Q: The target is a RelE/ParE family toxin from a type II toxin-antitoxin system of Nisaea: MKWRLEIDARAAKELRTFPADIKARILRIGELLTEFGPENVGQPHVRHLKDKLWEIRASGRDGIGRALYFITEGRRIVILSVFIKKTRKAPDRETAKAIKRMLDHG

The starting nanobody, numbered sequentially along its chain: QVQLQESGGGLVQPGGSLRLSCAASGSSIRDHDVGWYRQAPGKQREPVAISITEDSHIYAEPVKGRFTISRDNAQNKVYLQMNSLKPEDTAVYYCWLYYLSTRTRSWGQGTQVTVSS

The two are predicted to dock like this:
């Protein structure tokens, strides 16, 4: 049974504003998760954050794109929020946003 | 477009080893995902391994611990070392290169690997 990549509509809207290289890399890493399965894709492309929440890390020319995702029933990988960070610290606001959106996907 | 030519396939006994090579021409592999897919008779093509960078590789679950992908950017080659081969590994193995800008792949012609007593 195949893995599926889904994007929360609000995250898709956020992603549309990204530089093309960072957007392409986020989507490529999402494709790798579906091709190989999430347990077979690791650092430096993804890392566990806390509880069910995971992070895609996509380097670009002017920063690091981040996509927060979780894995849910039916072999679904759902991107919940996306942001670009020019520093190393992940903002707690983006993590809280992703957790809130996670509840909408069940 | 890159041209890819695989070699190194053949007949081998279970438990044996083979080393596949993929020579690329027309484009450098340096900045591209490169990897291997395989297709057994009557089955869909499936991922085997991918090299993202010199230091980042991903393996499909059935081959983890047995296969090792590597790349030589200077020689423009990709390799697949296959150890502890099983009959289930019998397939045509395809080298490929991924173009991020177009989200497309170029494929090689394939090399047959047969694992049989």
């Amino acid at each position: 049974m195949k893995w599926r990549l889904e994007i929360d509509a609000r995250a898709a809207k956020e992603l549309r504003t990204f530089p093309a290289d960072i957007k392409a890399r986020i989507l490529r890493i999402g494709e790798l998760l579906t091709e190989f399965g999430p347990e077979n894709v690791g650092q430096p492309h993804v890392r566990h954050l806390k509880d069910k929440l995971w992070e895609i890390r996509a380097s670009g020319r002017d920063g690091i794109g981040r996509a927060l995702y979780f894995i849910t029933e039916g072999r679904r990988i759902v991107i919940l929020s996306v942001f670009i960070k020019k520093t190393r610290k992940a903002p707690d606001r983006e993590t809280a946003k992703a957790i809130k959106r996670m509840l909408d996907h069940g | 477009q890159v041209q890819l030519q695989e070699s190194g396939g053949g007949l081998v006994q279970p438990g044996g080893s083979l080393r596949l090579s993929c020579a690329a021409s027309g484009s450098s592999i340096r900045d591209h995902d490169v990897g291997w897919y395989r297709q057994a008779p009557g089955k869909q093509r499936e991922p085997v391994a991918i090299s993202i960078t010199e230091d980042s590789h991903i393996y499909a679950e059935p081959v983890k611990g047995r296969f090792t992908i590597s790349r030589d950017n200077a020689q423009n080659k990709v390799y697949l070392q296959m150890n502890s081969l099983k009959p289930e590994d019998t397939a045509v193995y395809y080298c490929w290169l991924y173009y991020l800008s177009t989200r497309t792949r170029s494929w090689g012609q394939g090399t047959q690997v047969t694992v049989s007593s």

All structures and outcomes here are computed predictions, untested by experiment.

The first mutant changes the binder's Ser56 to Phe, Arg103 to Lys and Arg105 to Met. In CDR2, Ser56 hydrogen-bonds to target His45. In CDR3, Arg103 grazes target Leu27 and Glu31, while Arg105 forms a salt bridge with target Glu35 near the like-charged Arg28. What happens?

A: A large predicted loss, with no reliable placement on the target. Removing polar contacts may contribute, but the edits cannot be separated.

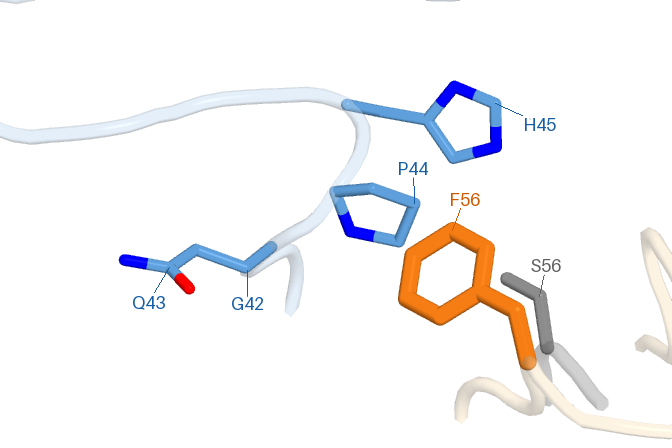
Ser56 to Phe near target Gln43, Pro44 and His45, with old side chains gray, new ones orange and target residues blue. Each close-up shows one of several predicted models, with close polar atoms joined by dashes; the description keeps to bonds found in a majority of the models.

Q: What about Asp33 to Tyr? This CDR1 aspartate forms a salt bridge with target Arg28.

A: It is predicted to diminish binding sharply, and the binding mode becomes uncertain. Tyrosine is bulky and neutral, so it probably cannot replace the charge pairing.

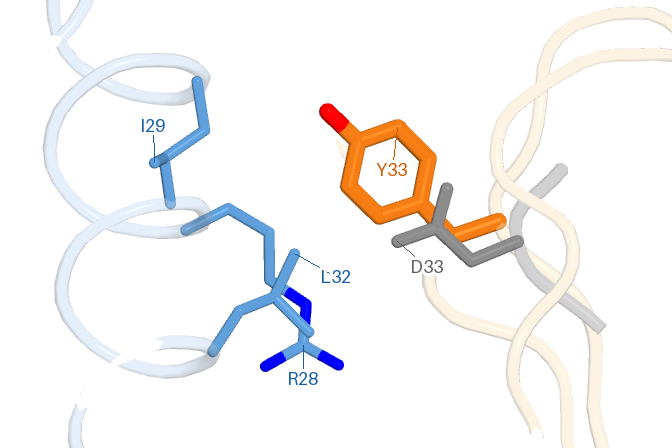
Asp33 to Tyr near target Arg28, Ile29 and Leu32.

Q: Next come Ile58 to Val, Tyr98 to Thr and Leu100 to Ile. Ile58, in CDR2, rests against target Phe36 and Val41. In CDR3, Tyr98 lies along target Arg28 and hydrogen-bonds to Glu31, and Leu100 touches target Ala24, Arg25 and Arg28.

A: This mutant comes out far behind in the prediction, without a dependable pose. Shorter side chains at 58 and 98 may leave gaps, though neither edit is isolated.

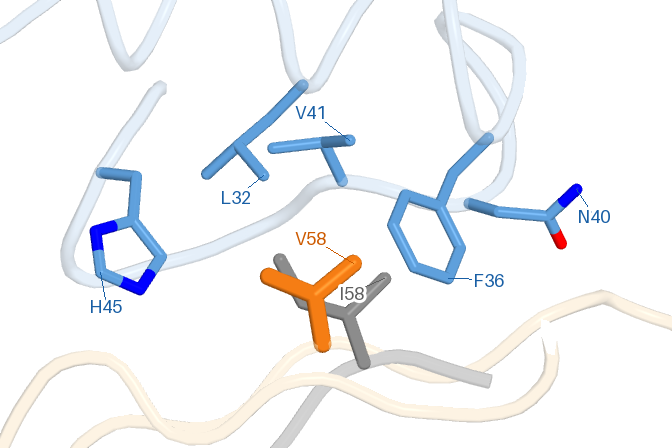
Ile58 to Val near target Leu32, Phe36 and Val41.

Q: And Ile50 to Met with Leu100 to Asp? Ile50, in CDR2, touches target Phe36, while Leu100 sits against target Ala24, Arg25 and Arg28.

A: A predicted gain, making this the reference, the best design so far. Met50 reaches target Leu32 as well as Phe36, and Asp100 forms a salt bridge with target Arg25, although Tyr98 loses its hydrogen bond. Fuller hydrophobic contact, charge pairing or both could be responsible.

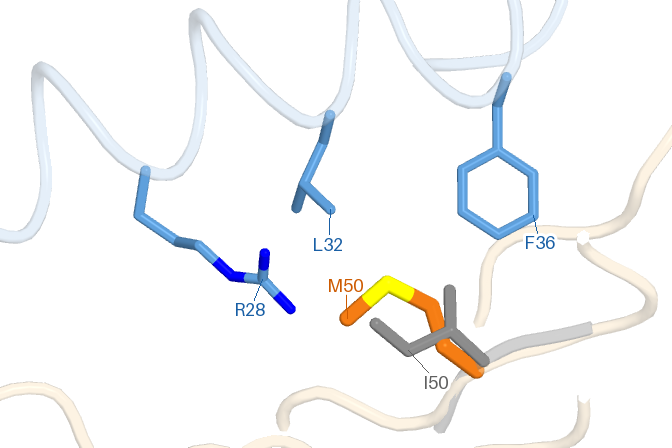
Ile50 to Met near target Arg28, Leu32 and Phe36.

Q: How do Tyr98 to Lys and Arg105 to Ile fare? Tyr98 leans on target Arg28, and Arg105 pairs with target Glu35.

A: They are predicted to diminish binding greatly, leaving the pose unresolved. Lysine would bring positive charge toward Arg28, and isoleucine cannot form the salt bridge; either might hurt.

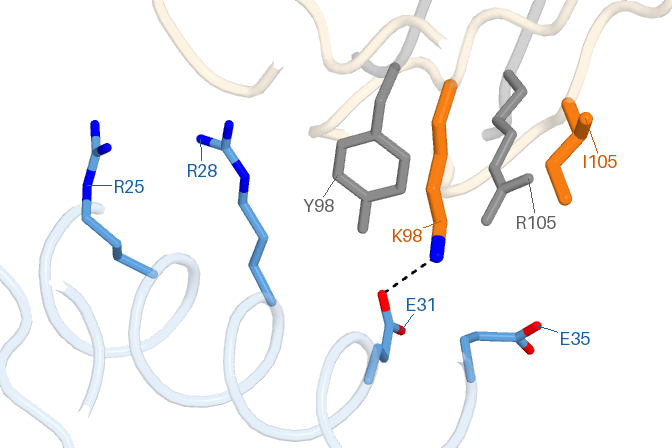
Tyr98 to Lys and Arg105 to Ile near target Arg25, Arg28, Glu31 and Glu35.

Q: What of Arg103 to Met? In the reference, Arg103 has no steady contact with the target.

A: It comes out behind in the prediction. Methionine makes no lasting contact either, so the contacts do not explain the result.

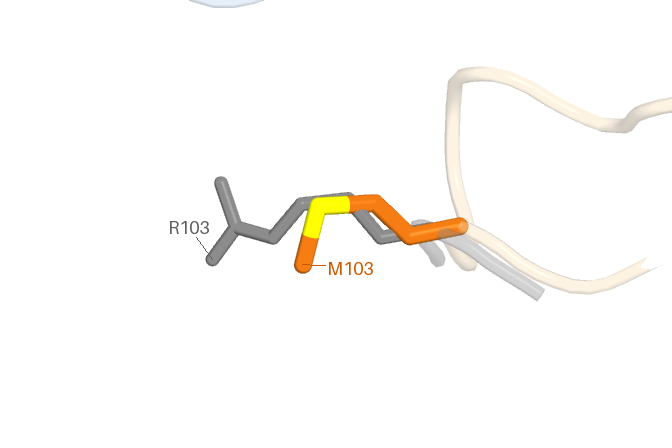
Arg103 to Met, with no target residue close enough to draw.

Q: Now take Tyr59 to Ile and Arg105 to Asn. Tyr59, in CDR2, only brushes target Phe36 and Asn40, while Arg105 pairs with target Glu35.

A: The predicted loss is large, and no trustworthy pose emerges. Giving up the salt bridge is a plausible cause, but Ile59 may share the blame.

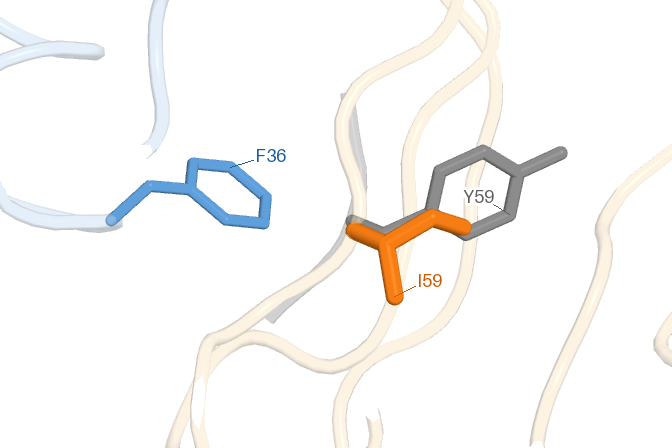
Tyr59 to Ile near target Phe36.

Q: Another mutant combines Tyr59 to Gly, Tyr98 to Glu and Asp100 to Glu. The old residues respectively skim target Phe36 and Asn40, lie along Arg28 and pair with Arg25.

A: It falls far behind in the prediction, with its placement unclear. Glycine may loosen the backbone, and Glu98 would lack the ring while bringing negative charge near target Glu31. These remain guesses.

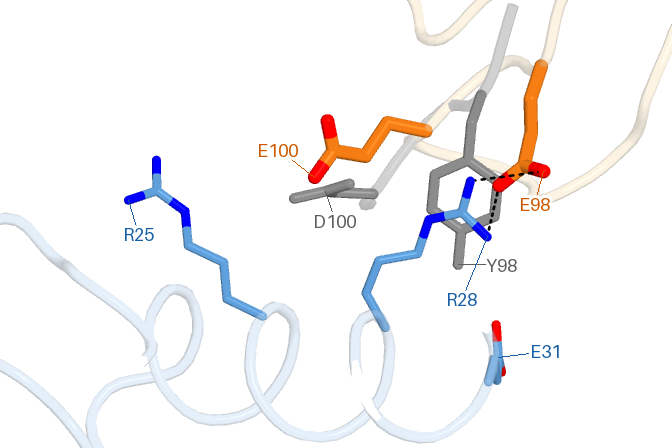
Tyr98 to Glu and Asp100 to Glu near target Arg25, Arg28 and Glu31.

Q: What does Met50 to Glu do, where methionine touches target Leu32 and Phe36?

A: It is predicted to boost binding and becomes the reference. Glu50 keeps those contacts and adds a salt bridge with target Arg28, which likely outweighs its closeness to the negative Glu35. Elsewhere, the binder's Tyr37 loses hold of Glu35, while Ile58, Asp100 and Arg103 gain contact with target Leu32, Ala24 and Leu27, respectively.

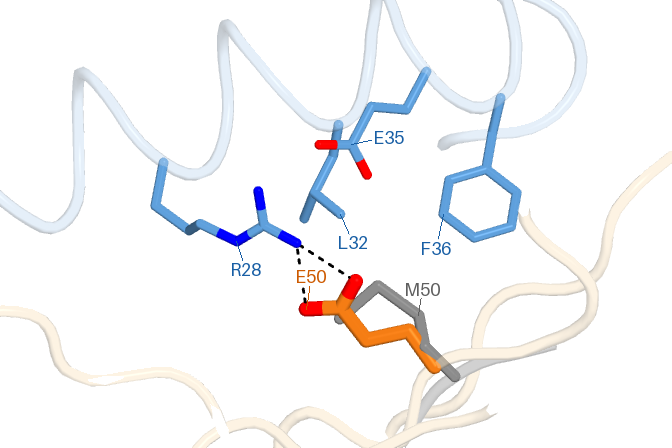
Met50 to Glu near target Arg28, Leu32, Glu35 and Phe36.

Q: Consider Ile58 to Thr, Arg103 to Trp and Arg105 to Ser. Ile58 touches target Leu32, Phe36 and Val41; Arg103 now meets target Leu27 and pairs with Glu31; Arg105 pairs with target Glu35.

A: A large predicted loss, with no convincing pose. The mutant removes positive charges facing the target's glutamates and makes a hydrophobic contact more polar, any of which could matter.

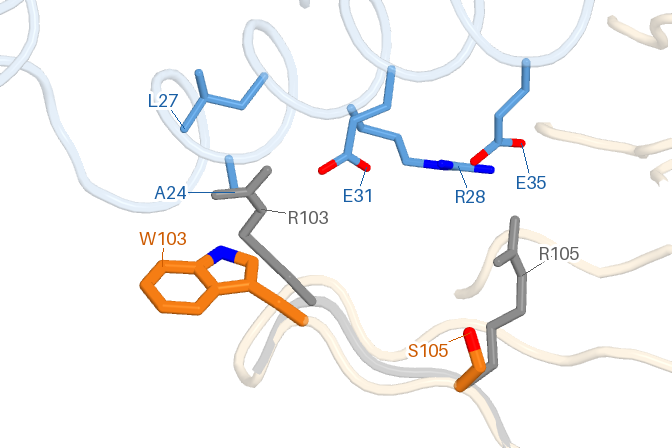
Arg103 to Trp and Arg105 to Ser, overlaid on the earlier design's pose, near target Leu27, Arg28, Glu31 and Glu35.

Q: What about Asp31 to Gly, Glu50 to Met and Ile52 to Thr? Asp31, in CDR1, has no steady contact. Glu50 pairs with target Arg28 and touches Leu32 and Phe36, near Glu35. Ile52, in CDR2, touches target Leu32 and His45.

A: This comes out ahead in the prediction and is the new reference. Thr52 hydrogen-bonds to target His45, which Glu54 now touches as Ser56 loses its bond there. Met50 keeps the hydrophobic contacts, Gly31 makes none, and Ile58 and Asp100 slip away from target Leu32 and Ala24. Since Glu50 earlier outdid methionine, the gain may come from Thr52 or Gly31.

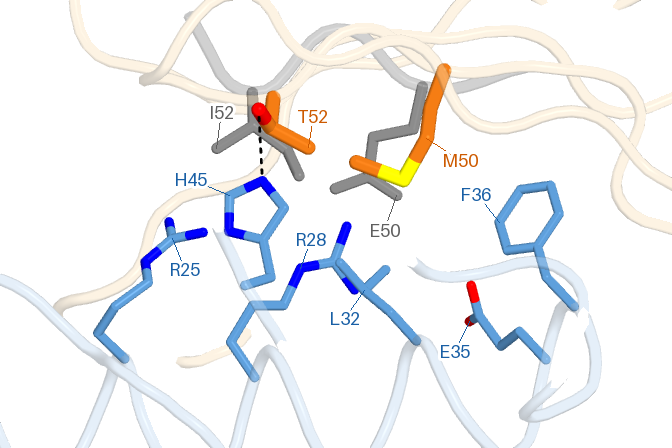
Glu50 to Met and Ile52 to Thr near target Arg28, Leu32, Phe36 and His45.

Q: And Arg105 to Lys, at the salt bridge with target Glu35?

A: Predicted binding is essentially unchanged, so the reference stays. Lysine keeps the bridge and also sits near target Arg28, suggesting either positive side chain serves.

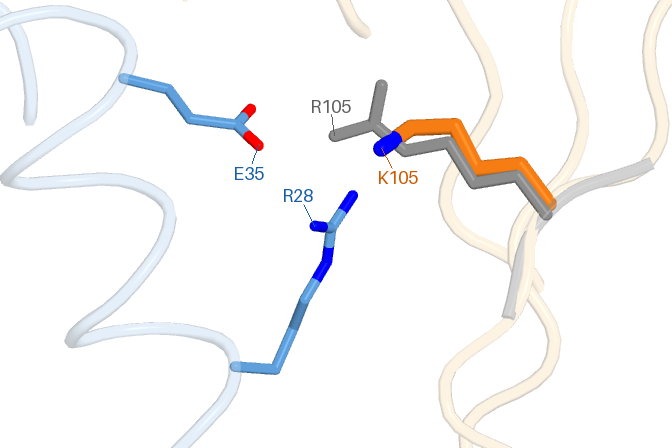
Arg105 to Lys near target Arg28 and Glu35.

Q: Suppose Arg105 to Lys, at that same bridge, is joined by Asp55 to Gly, at a CDR2 position without steady contact?

A: The prediction is again about level, and neither edit is kept. Lys105 holds the bridge and Gly55 stays clear. Thr53 and Glu54 gain polar contacts with target Arg25, and Ser56 with His45, yet these bring no evident benefit.

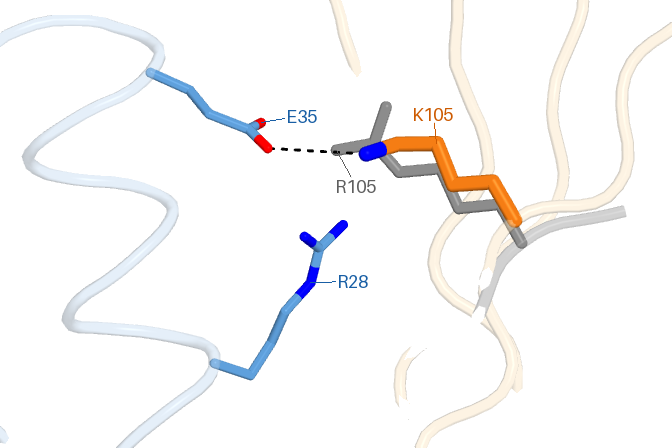
Arg105 to Lys in the double mutant, near target Arg28 and Glu35.

Q: How about Asp33 to Leu? The aspartate now pairs with both target Arg25 and Arg28.

A: It is predicted to diminish binding severely. Leucine merely rests against Arg28. Asp100 picks up a bridge to that arginine, but Glu54 and Ala60 lose contact with target His45 and Phe36. As with tyrosine, the missing negative charge is the likely cause.

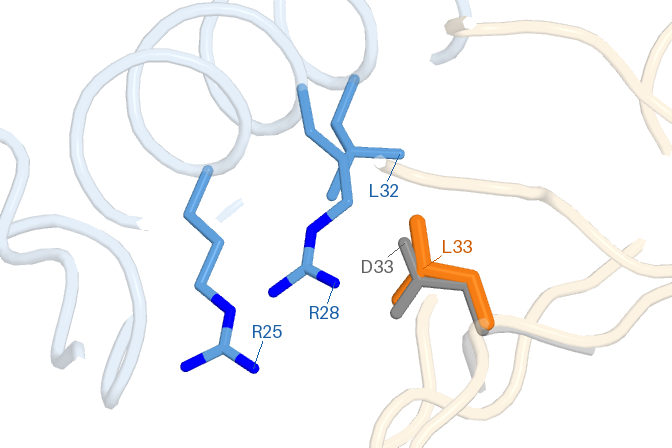
Asp33 to Leu near target Arg25, Arg28 and Leu32.

Q: Next are Thr52 to Leu, Tyr59 to Phe and Asp100 to Ile. Thr52 hydrogen-bonds to target His45, Tyr59 grazes target Phe36 and Asn40, and Asp100 pairs with target Arg25.

A: Together they give a large predicted loss. Leu52 touches target His45 without bonding, and Ile100 touches target Ala24 and Arg25 without charge pairing. Phe59 remains peripheral; Ser56 regains His45 as Glu54 loses it. The forfeited polar interactions probably matter, though their shares are unknown.

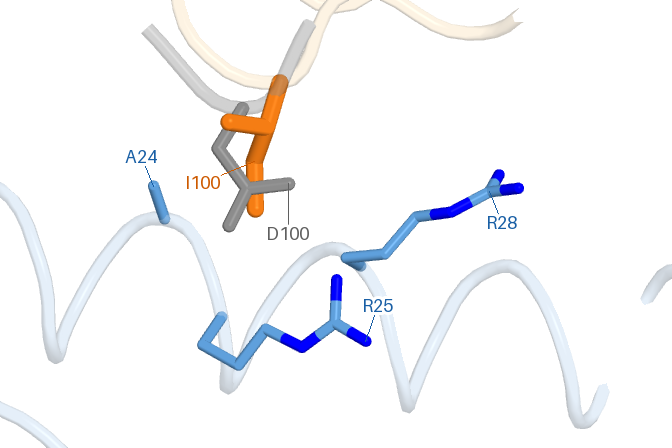
Asp100 to Ile near target Ala24, Arg25 and Arg28.

Q: What of Thr52 to Asn, Tyr59 to Ile and Arg105 to Tyr? The old residues respectively bond to target His45, brush Phe36 and Asn40, and pair with Glu35.

A: The mutant comes out behind in the prediction. Asn52 preserves the hydrogen bond, Ile59 stays marginal, and nearby CDR2 contacts shift. Tyr105 hydrogen-bonds to target Arg28 but gives up the Glu35 bridge, perhaps a poor trade.

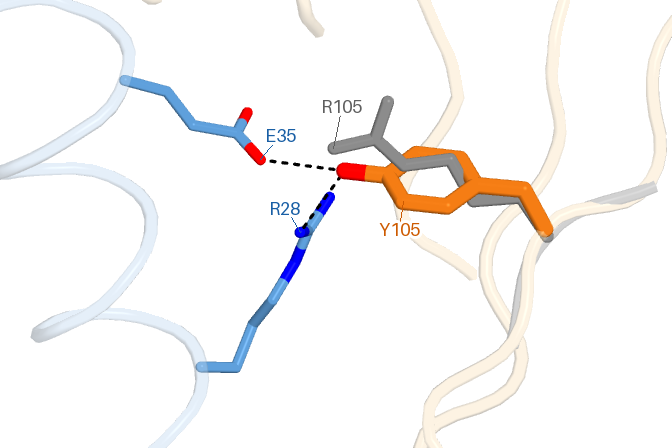
Arg105 to Tyr near target Arg28 and Glu35.

Q: And Ile58 to Arg, where isoleucine nestles against target Phe36 and Val41?

A: The predicted loss is large, and the pose becomes unreliable. A long, charged side chain probably fits this hydrophobic patch badly.

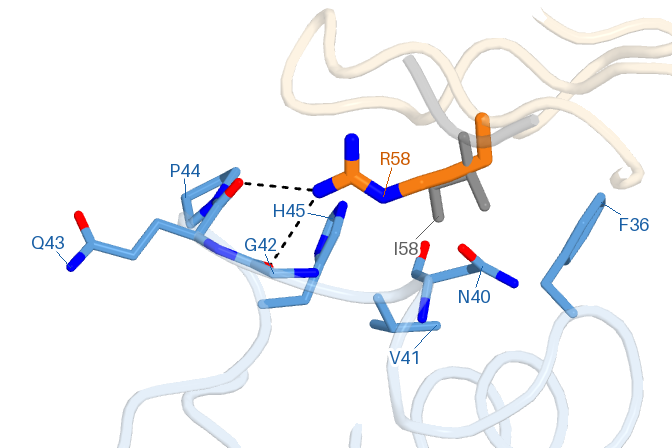
Ile58 to Arg near target Phe36, Val41 and His45.

Q: Which design is best overall?

A: The reference carrying Asp31 to Gly, Ile50 to Met, Ile52 to Thr and Leu100 to Asp. It comes out far ahead of the start in the prediction, with a confidently modelled interface: QVQLQESGGGLVQPGGSLRLSCAASGSSIRGHDVGWYRQAPGKQREPVAMSTTEDSHIYAEPVKGRFTISRDNAQNKVYLQMNSLKPEDTAVYYCWLYYDSTRTRSWGQGTQVTVSS

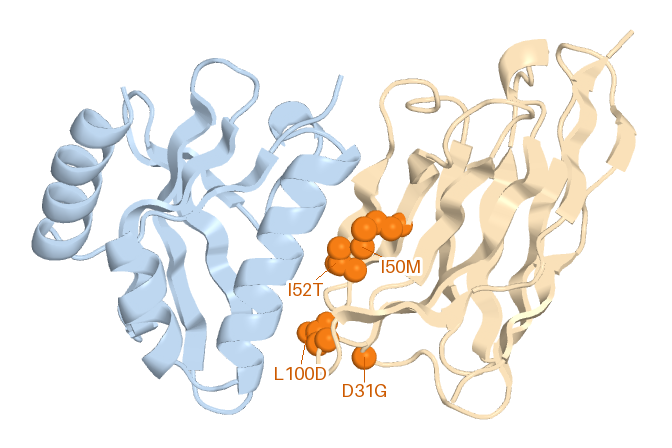
The final complex, with the target pale blue, the binder pale orange and side chains differing from the start as orange spheres.

Q: What does this target want from a binder?

A: The predictions favor negative charge facing target Arg25 and Arg28, most clearly from Asp33 and probably from Asp100, and Arg or Lys at binder position 105 facing target Glu35. The target's Leu32, Phe36 and Val41 suit hydrophobic contact from Met50 and Ile58, though Glu50 also works, apparently by reaching Arg28. Target His45 seems to suit a small hydrogen-bonding partner such as Thr52.

The favored design also keeps Tyr98 along target Arg28, although that position is never changed alone, and framework residues Tyr37, Pro47, Ala60 and Lys64 against target Glu35, Phe36 and Asn40. The predictions argue against bulky neutral residues at 33, arginine at 58 and methionine at 103, and every mutant that removes the positive charge at 105, always alongside other edits, falls behind.